# Nanobody variants against a Sphingomonadales STAS domain-containing protein

The target is a STAS domain-containing protein from Sphingomonadales, possibly one domain of it: MADRLLVAPSTLTVRTVFTFANQILADIADSPSLELDLTECEELDLAALQVISAARSHAFDVGKTLTLSQPAQGALRSVLDRAGFTSDLSPADVDFWFHGEYPQ

The starting nanobody, numbered sequentially along its chain: QVQLVESGGGLVQAGGSLRLSCAASGFTFSTLVSGWYRQAPGKEREFVAAIQKKDGSTYYADSVKGRFTISRDNAKNTVYLQMNSLKPEDTAVYYCAVIVTSSSRRNGLFVYWGQGTQVTVSS

Predicted structure:
Amino acid sequence: MADRLLVAPSTLTVRTVFTFANQILADIADSPSLELDLTECEELDLAALQVISAARSHAFDVGKTLTLSQPAQGALRSVLDRAGFTSDLSPADVDFWFHGEYPQ
Amino acid sequence: QVQLVESGGGLVQAGGSLRLSCAASGFTFSTLVSGWYRQAPGKEREFVAAIQKKDGSTYYADSVKGRFTISRDNAKNTVYLQMNSLKPEDTAVYYCAVIVTSSSRRNGLFVYWGQGTQVTVSS
């Protein structure tokens, strides 16, 4: 049950991540749940992953839900793999990034 | 709890140089990204430069690439913007910003902005 949807820009990198982080924080403050739609992202970098991961922990700490609209695929999956986020996934990590179904 | 103090702004003639500093202070934190934005009168705030803490990667707006250099002194928790070959179009209030996680036993996401420093480039 996502009360708020935030659509990420096509480029989510250090150039845009400050705006994105502010939007996440505002939406988490205003809503019990936030859904991030990253399906239009064509370019992501390590800073984007770190911000999303920190936002996940932030939502948990304040008793709110943060989810992705789709399991990680395309550019997001590629950056997760290259940055080493997929080398030691917990069940909670698989739920968050892959909706419970990590390929391979 | 994190405070950002910009310095180094001022009036300079076209072709000149300025070095902006942004010193971060406060309780312990882990910086993810440091950056500079600017806002000219009547315009929206725009990205200038950013540096990623973990690997030192830098990014620049096309309008400043080759003229501006962002760098970071990790020991002083300070980020710099070296601005060379300044143009009247660079006139703006320059804001530093950081994205951090708190190291005070809370994981989380925090974004802090400085109050801004004026850069005026006369022709």

All structures here are predicted, and every verdict on binding is computed from their interfaces rather than measured.

1. What do L32A in CDR1 and T101S in CDR3 do to the starting nanobody? They are predicted to impair binding. Leu32 rests against the target's Gln50, while Thr101 only grazes its Ala54. Both side chains shrink, plausibly giving up useful surface, but the variant has no reliable pose to show which matters. The starting design remains the parent, the best design so far.

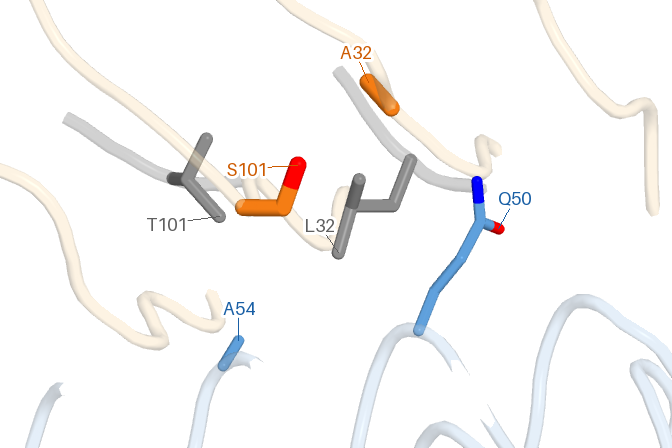
L32A and T101S near target Gln50 and Ala54, with old side chains gray, new ones orange and target residues blue. The close-ups each come from a single predicted structure, whose polar contacts are dashed; the discussion ignores those that don't recur across predictions.

2. How do the CDR3 mutations G108R and V111L fare? The variant ranks higher and becomes the parent. Gly108 hardly reaches the target, whereas Arg108 lies along its His58, Asp61 and Val62 and forms a salt bridge with Asp61. Leu111 keeps target Asn22 but trades Ala21 and Leu25 for Phe18. Either the charge pairing or the new hydrophobic contact could account for the gain.

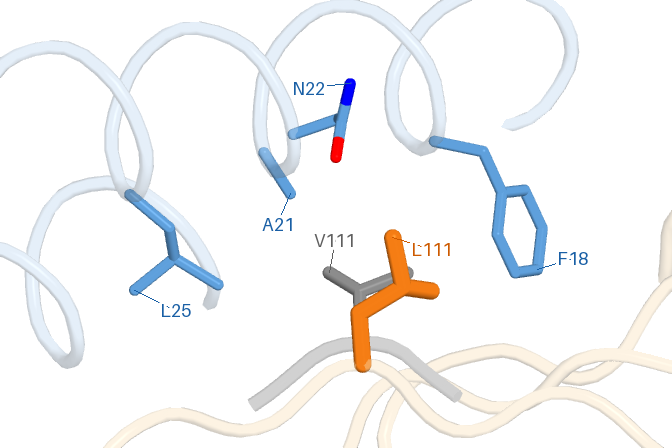
V111L beside target Phe18, Ala21, Asn22 and Leu25.

3. What follows from V33S in CDR1? The variant falls far behind in the prediction and is dropped. Val33 touches the target's Val14 and Phe18, and with serine the model cannot place the nanobody with confidence. A hydroxyl is probably costly against these nonpolar side chains, which offer it no hydrogen bond.

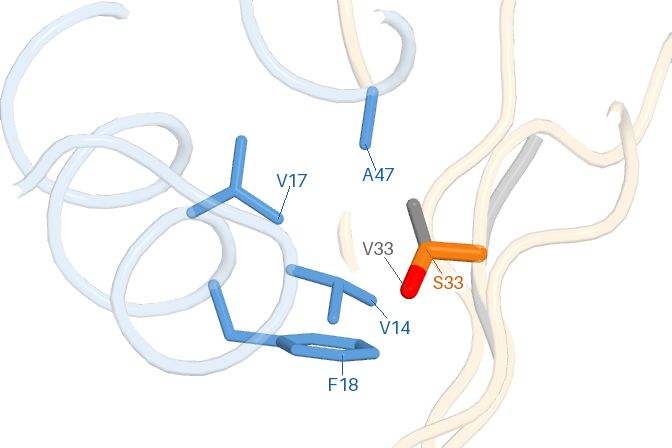
V33S drawn on the parent's pose, with target Val14, Val17, Phe18 and Ala47.

4. What is the effect of T101F in CDR3? It is predicted to improve binding and is carried forward. Threonine only brushes the target's Ala54, while phenylalanine covers Ala54 and Ser57, small helix residues that seem to leave room for a flat ring. The binder's Asn107 also gains a backbone hydrogen bond to target Asp61, although its Arg108 stops resting against that residue and its Leu109 leaves target Ala54.

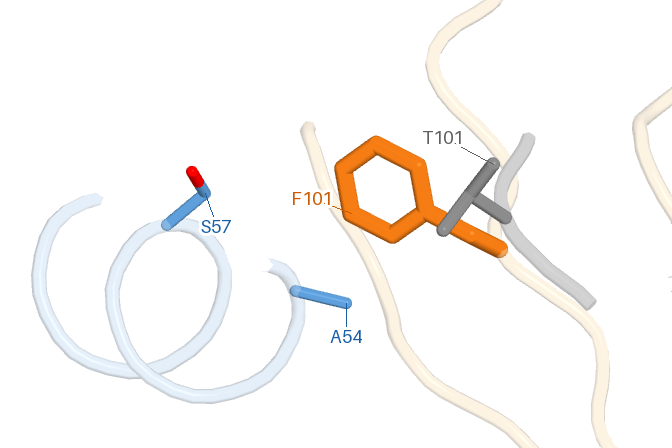
T101F beside target Ala54 and Ser57.

5. How does the model treat G35I in CDR1 together with R106D in CDR3? It finds this variant far less likely to bind, so the parent stands. Gly35 sits at the edge of the target's Phe18, and Arg106 at the edge of its Asp61. Isoleucine may crowd the ring and aspartate may repel the like charge, but no dependable pose emerges to test either idea.

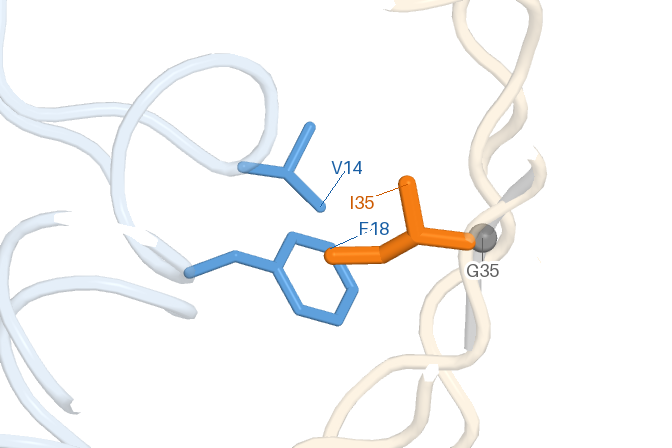
G35I drawn on the parent's pose, with target Val14 and Phe18.

6. What happens with isoleucine at two CDR3 positions, F101I and L111I? The variant underperforms in silico and is set aside. Ile101 keeps the target's Ala54 but not Ser57, and Ile111 exchanges its Phe18 for Ala21 and Leu25. The binder's Arg108 regains its salt bridge with target Asp61, while its Asn107 loses the backbone hydrogen bond there. The salt bridge apparently does not make up for the other changes.

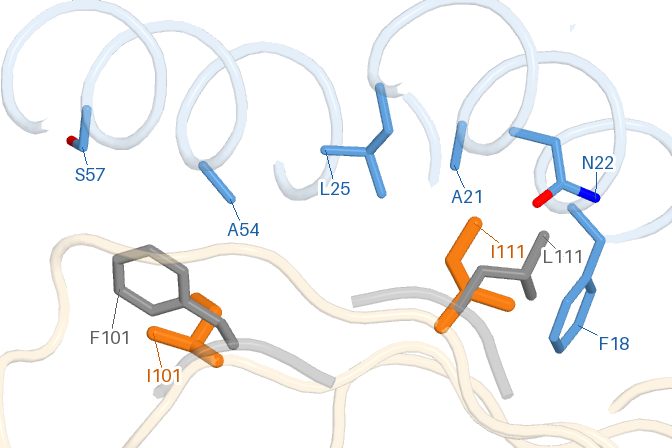
L111I and F101I with target Phe18, Ala21, Asn22, Leu25, Ala54 and Ser57.

7. Where does I99D in CDR3 leave the design? It ranks far lower and is discarded. Ile99 sits among the target's Val17, Phe18, Ala21 and Val51, an entirely hydrophobic group. Aspartate would bury a charge there without a partner, the likely reason the variant finds no convincing pose.

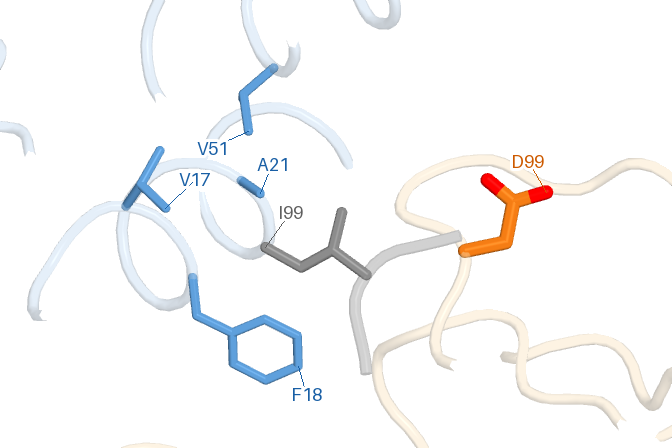
I99D among target Val17, Phe18, Ala21 and Val51.

8. What comes of Y59L in CDR2 with R108Y in CDR3? The pair is predicted to impair binding severely and is not kept. In the parent, Tyr59 meets the target's Val14, and Arg108 its His58 and Val62. One position loses a polar aromatic ring and the other a positive charge. The variant's placement is too uncertain to say which is responsible.

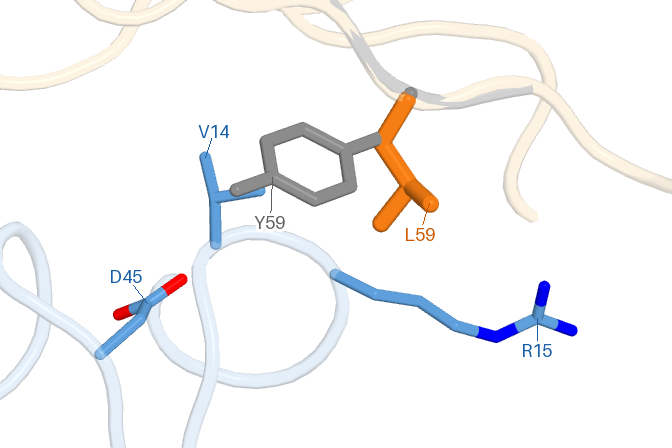
Y59L drawn on the parent's pose, with target Val14, Arg15 and Asp45.

9. How do A97G and F101L, both in CDR3, compare with the parent? They come out far behind in the prediction, and the parent stays. Without alanine's methyl group, position 97 nearly loses the target's Phe18, and Leu101 reaches its Ala54 but not Ser57. The binder's Asn107 gives up its hydrogen bonds to target Asp61 for a backbone one with His58. Thinner packing at both mutated sites probably outweighs new contacts elsewhere, such as binder Trp113 against target Phe18.

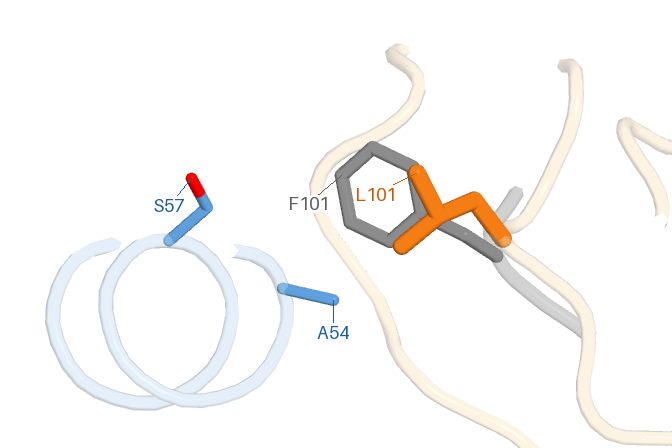
F101L beside target Ala54 and Ser57.

10. What does R106Y in CDR3 do? The ranking is essentially unchanged, and the parent is retained. Arginine and tyrosine alike only skim the target's Asp61, which suggests that this peripheral position does not need a positive charge.

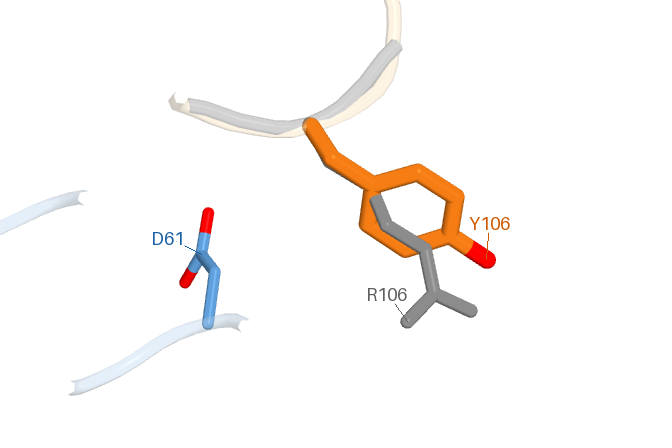
R106Y near target Asp61.

11. What about F101M paired with L111I in CDR3? By the model, this variant is less likely to bind, and it is dropped. Met101 holds the target's Ala54 without Ser57, Ile111 again shifts from its Phe18 toward Ala21 and Leu25, and the binder's Asn107 again loses its backbone hydrogen bond to target Asp61. The resemblance to variant 6 suggests a shared cause, but both lose the ring at 101 and both carry Ile111, so the effects cannot be separated.

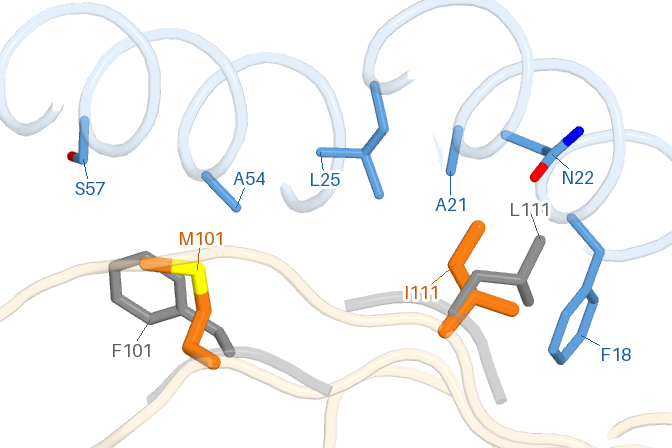
L111I and F101M with target Phe18, Ala21, Asn22, Leu25, Ala54 and Ser57.

12. How does L109S in CDR3 fare? It comes out about level in the prediction and is not adopted. Leu109 contacts the target's Leu25, Ala55 and His58, with a backbone hydrogen bond to His58, and serine keeps only faint contact with Leu25 and His58. The neighboring binder residue Phe110 now meets target Ala21 and Ile24, which may compensate.

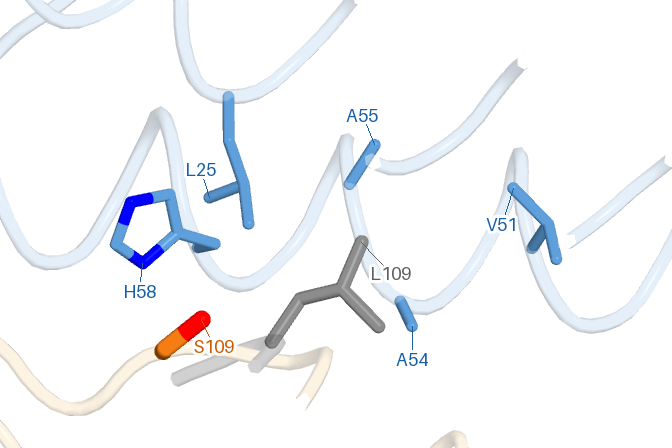
L109S with target Leu25, Val51, Ala54, Ala55 and His58.

13. What results from V33A in CDR1, K54M in CDR2, and S104N and R105S in CDR3? Together they outperform the parent in silico, and all are carried forward. Ala33 lets go of the target's Val14 but keeps Phe18, hinting that serine's trouble in variant 3 was polarity more than size. Met54 keeps lysine's contact with target Leu46 and adds Gln50, and its uncharged chain may suit that leucine better. Positions 104 and 105 have no lasting target contact before or after. No single mutation can take the credit.

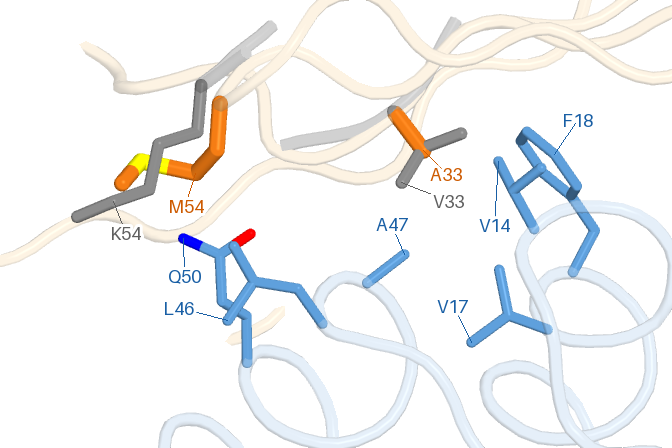
V33A and K54M with target Val14, Val17, Phe18, Leu46, Ala47 and Gln50.

14. What is the effect of L109W in CDR3? The variant ranks far lower and is discarded. Leu109 fits against the target's Leu25, Ala55 and His58, but tryptophan yields no trustworthy pose. Since serine is tolerated here, the likely problem is too much bulk for the space between the target's helices.

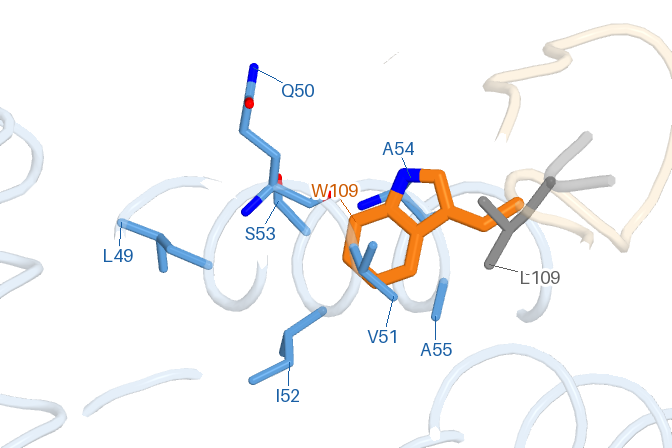
L109W drawn on the parent's pose, with target residues including Gln50, Val51, Ala54 and Ala55.

15. How does F101W in CDR3 compare? Tryptophan underperforms in silico, so Phe101 stays. Both rings lie against the target's Ala54 and Ser57, and the contacts do not explain the difference. The larger ring may simply fit less well.

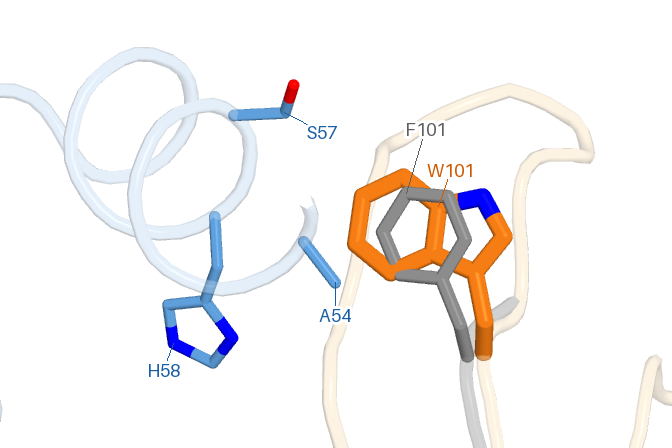
F101W beside target Ala54, Ser57 and His58.

16. What do S30T in CDR1 and K53H in CDR2 do? They come out ahead in the prediction, and the variant becomes the parent. Neither position holds a steady target contact before or after. Nearby, the binder's Gln52 swaps a hydrogen bond to the backbone of target Ala47 for one to Gln50, while its Met54 loses contact with Gln50. The benefit may come indirectly from loop shape, but the contacts leave it unexplained.

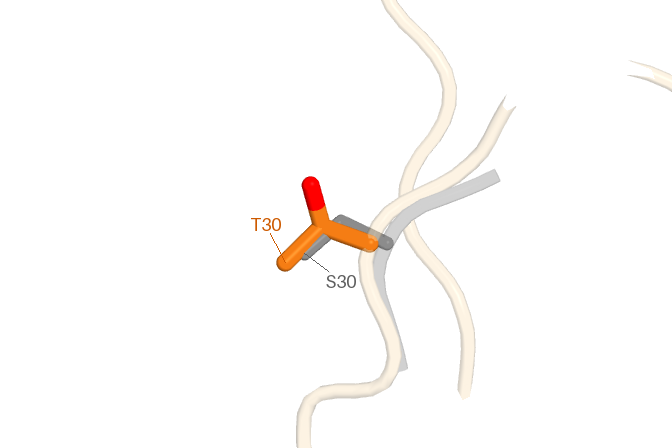
S30T, with no target residue close enough to be drawn.

17. What follows from I99L, N107H, L109S and L111S, all in CDR3? The variant is far less likely to bind, by the model, and is dropped. The mutations reshape the residue facing the target's Val17, Phe18, Ala21 and Val51, replace the asparagine that hydrogen-bonds to its Asp61, and remove leucines lying against its Leu25 and Asn22. No pose is credible enough to single out a cause. L109S alone was neutral in an earlier parent, so the other mutations or the combination are the likelier source.

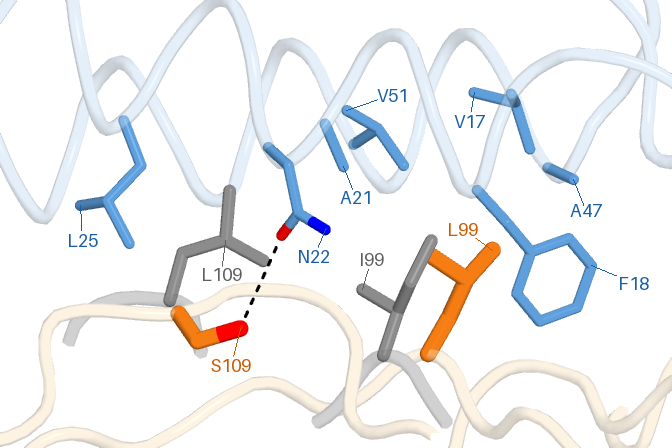
I99L and L109S with target residues including Val17, Phe18, Ala21, Leu25 and Val51.

18. How do I51W, Q52I and Y59E in CDR2 fare with F110I in CDR3? The variant ranks about the same, and the parent is retained. Ile52 gives up the target's Leu46 and the hydrogen bond to Gln50, keeps Ala47 and adds Val14. Glu59 still touches target Val14 and forms a salt bridge with Arg15, but also lies near the like charges of Glu43 and Asp45. Positions 51 and 110 stay marginal to the interface. Gains and losses plausibly cancel.

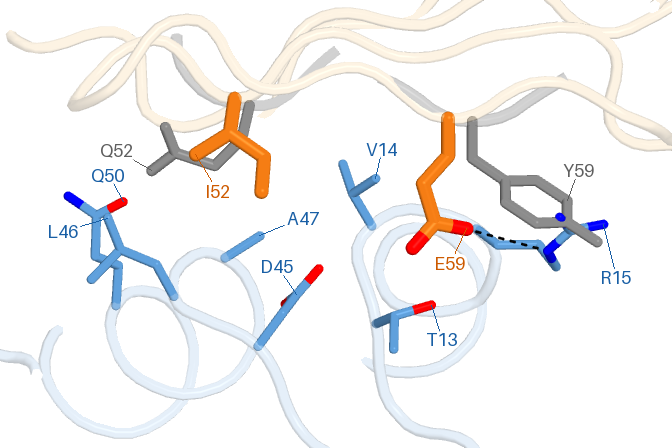
Y59E and Q52I with target residues including Val14, Arg15, Asp45, Leu46, Ala47 and Gln50.

The best design is variant 16, which ranks far higher than the start and has a confidently predicted interface. It carries S30T, V33A, K53H, K54M, T101F, S104N, R105S, G108R and V111L: QVQLVESGGGLVQAGGSLRLSCAASGFTFTTLASGWYRQAPGKEREFVAAIQHMDGSTYYADSVKGRFTISRDNAKNTVYLQMNSLKPEDTAVYYCAVIVFSSNSRNRLFLYWGQGTQVTVSS

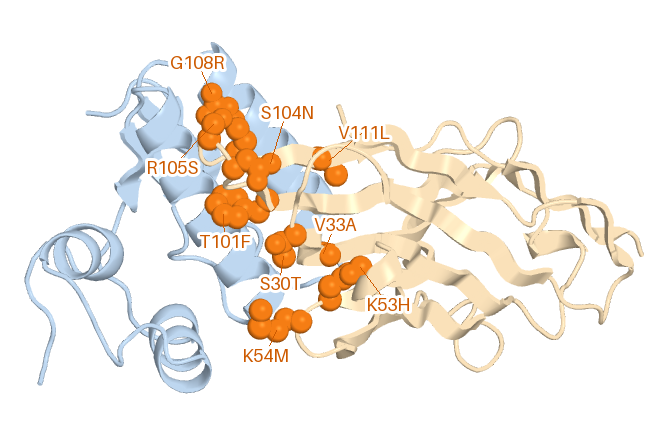
The final complex, with the target pale blue, the binder pale orange and side chains that differ from the start as orange spheres.

The predictions favor a hydrophobic center around the target's Phe18, met by the binder's Ala33, Tyr37, Ala97 and Ile99, with Ile99 also reaching target Val17, Ala21 and Val51. Over target Ala54 and Ser57, phenylalanine is the best residue tried at binder position 101. Toward target His58 and Asp61, the favored design offers hydrogen bonding from Asn107 and a long, positive side chain in Arg108. Its Leu109 and Leu111 lie against target Leu25 and Asn22 respectively, though 109 also accepts serine. On the other flank, binder Leu32, Phe47, Ala50, Gln52, Met54 and Tyr59 cover target Val14, Arg15, Leu46, Ala47 and Gln50, and positions 52 and 59 appear open to other chemistry when changed together.

Most clearly, the predictions disfavor serine at binder position 33, aspartate at 99, and tryptophan at 109 or, less severely, at 101. Isoleucine at 35 or 111, glycine at 97 and aliphatic residues at 101 also call for caution, though they lose only alongside other mutations.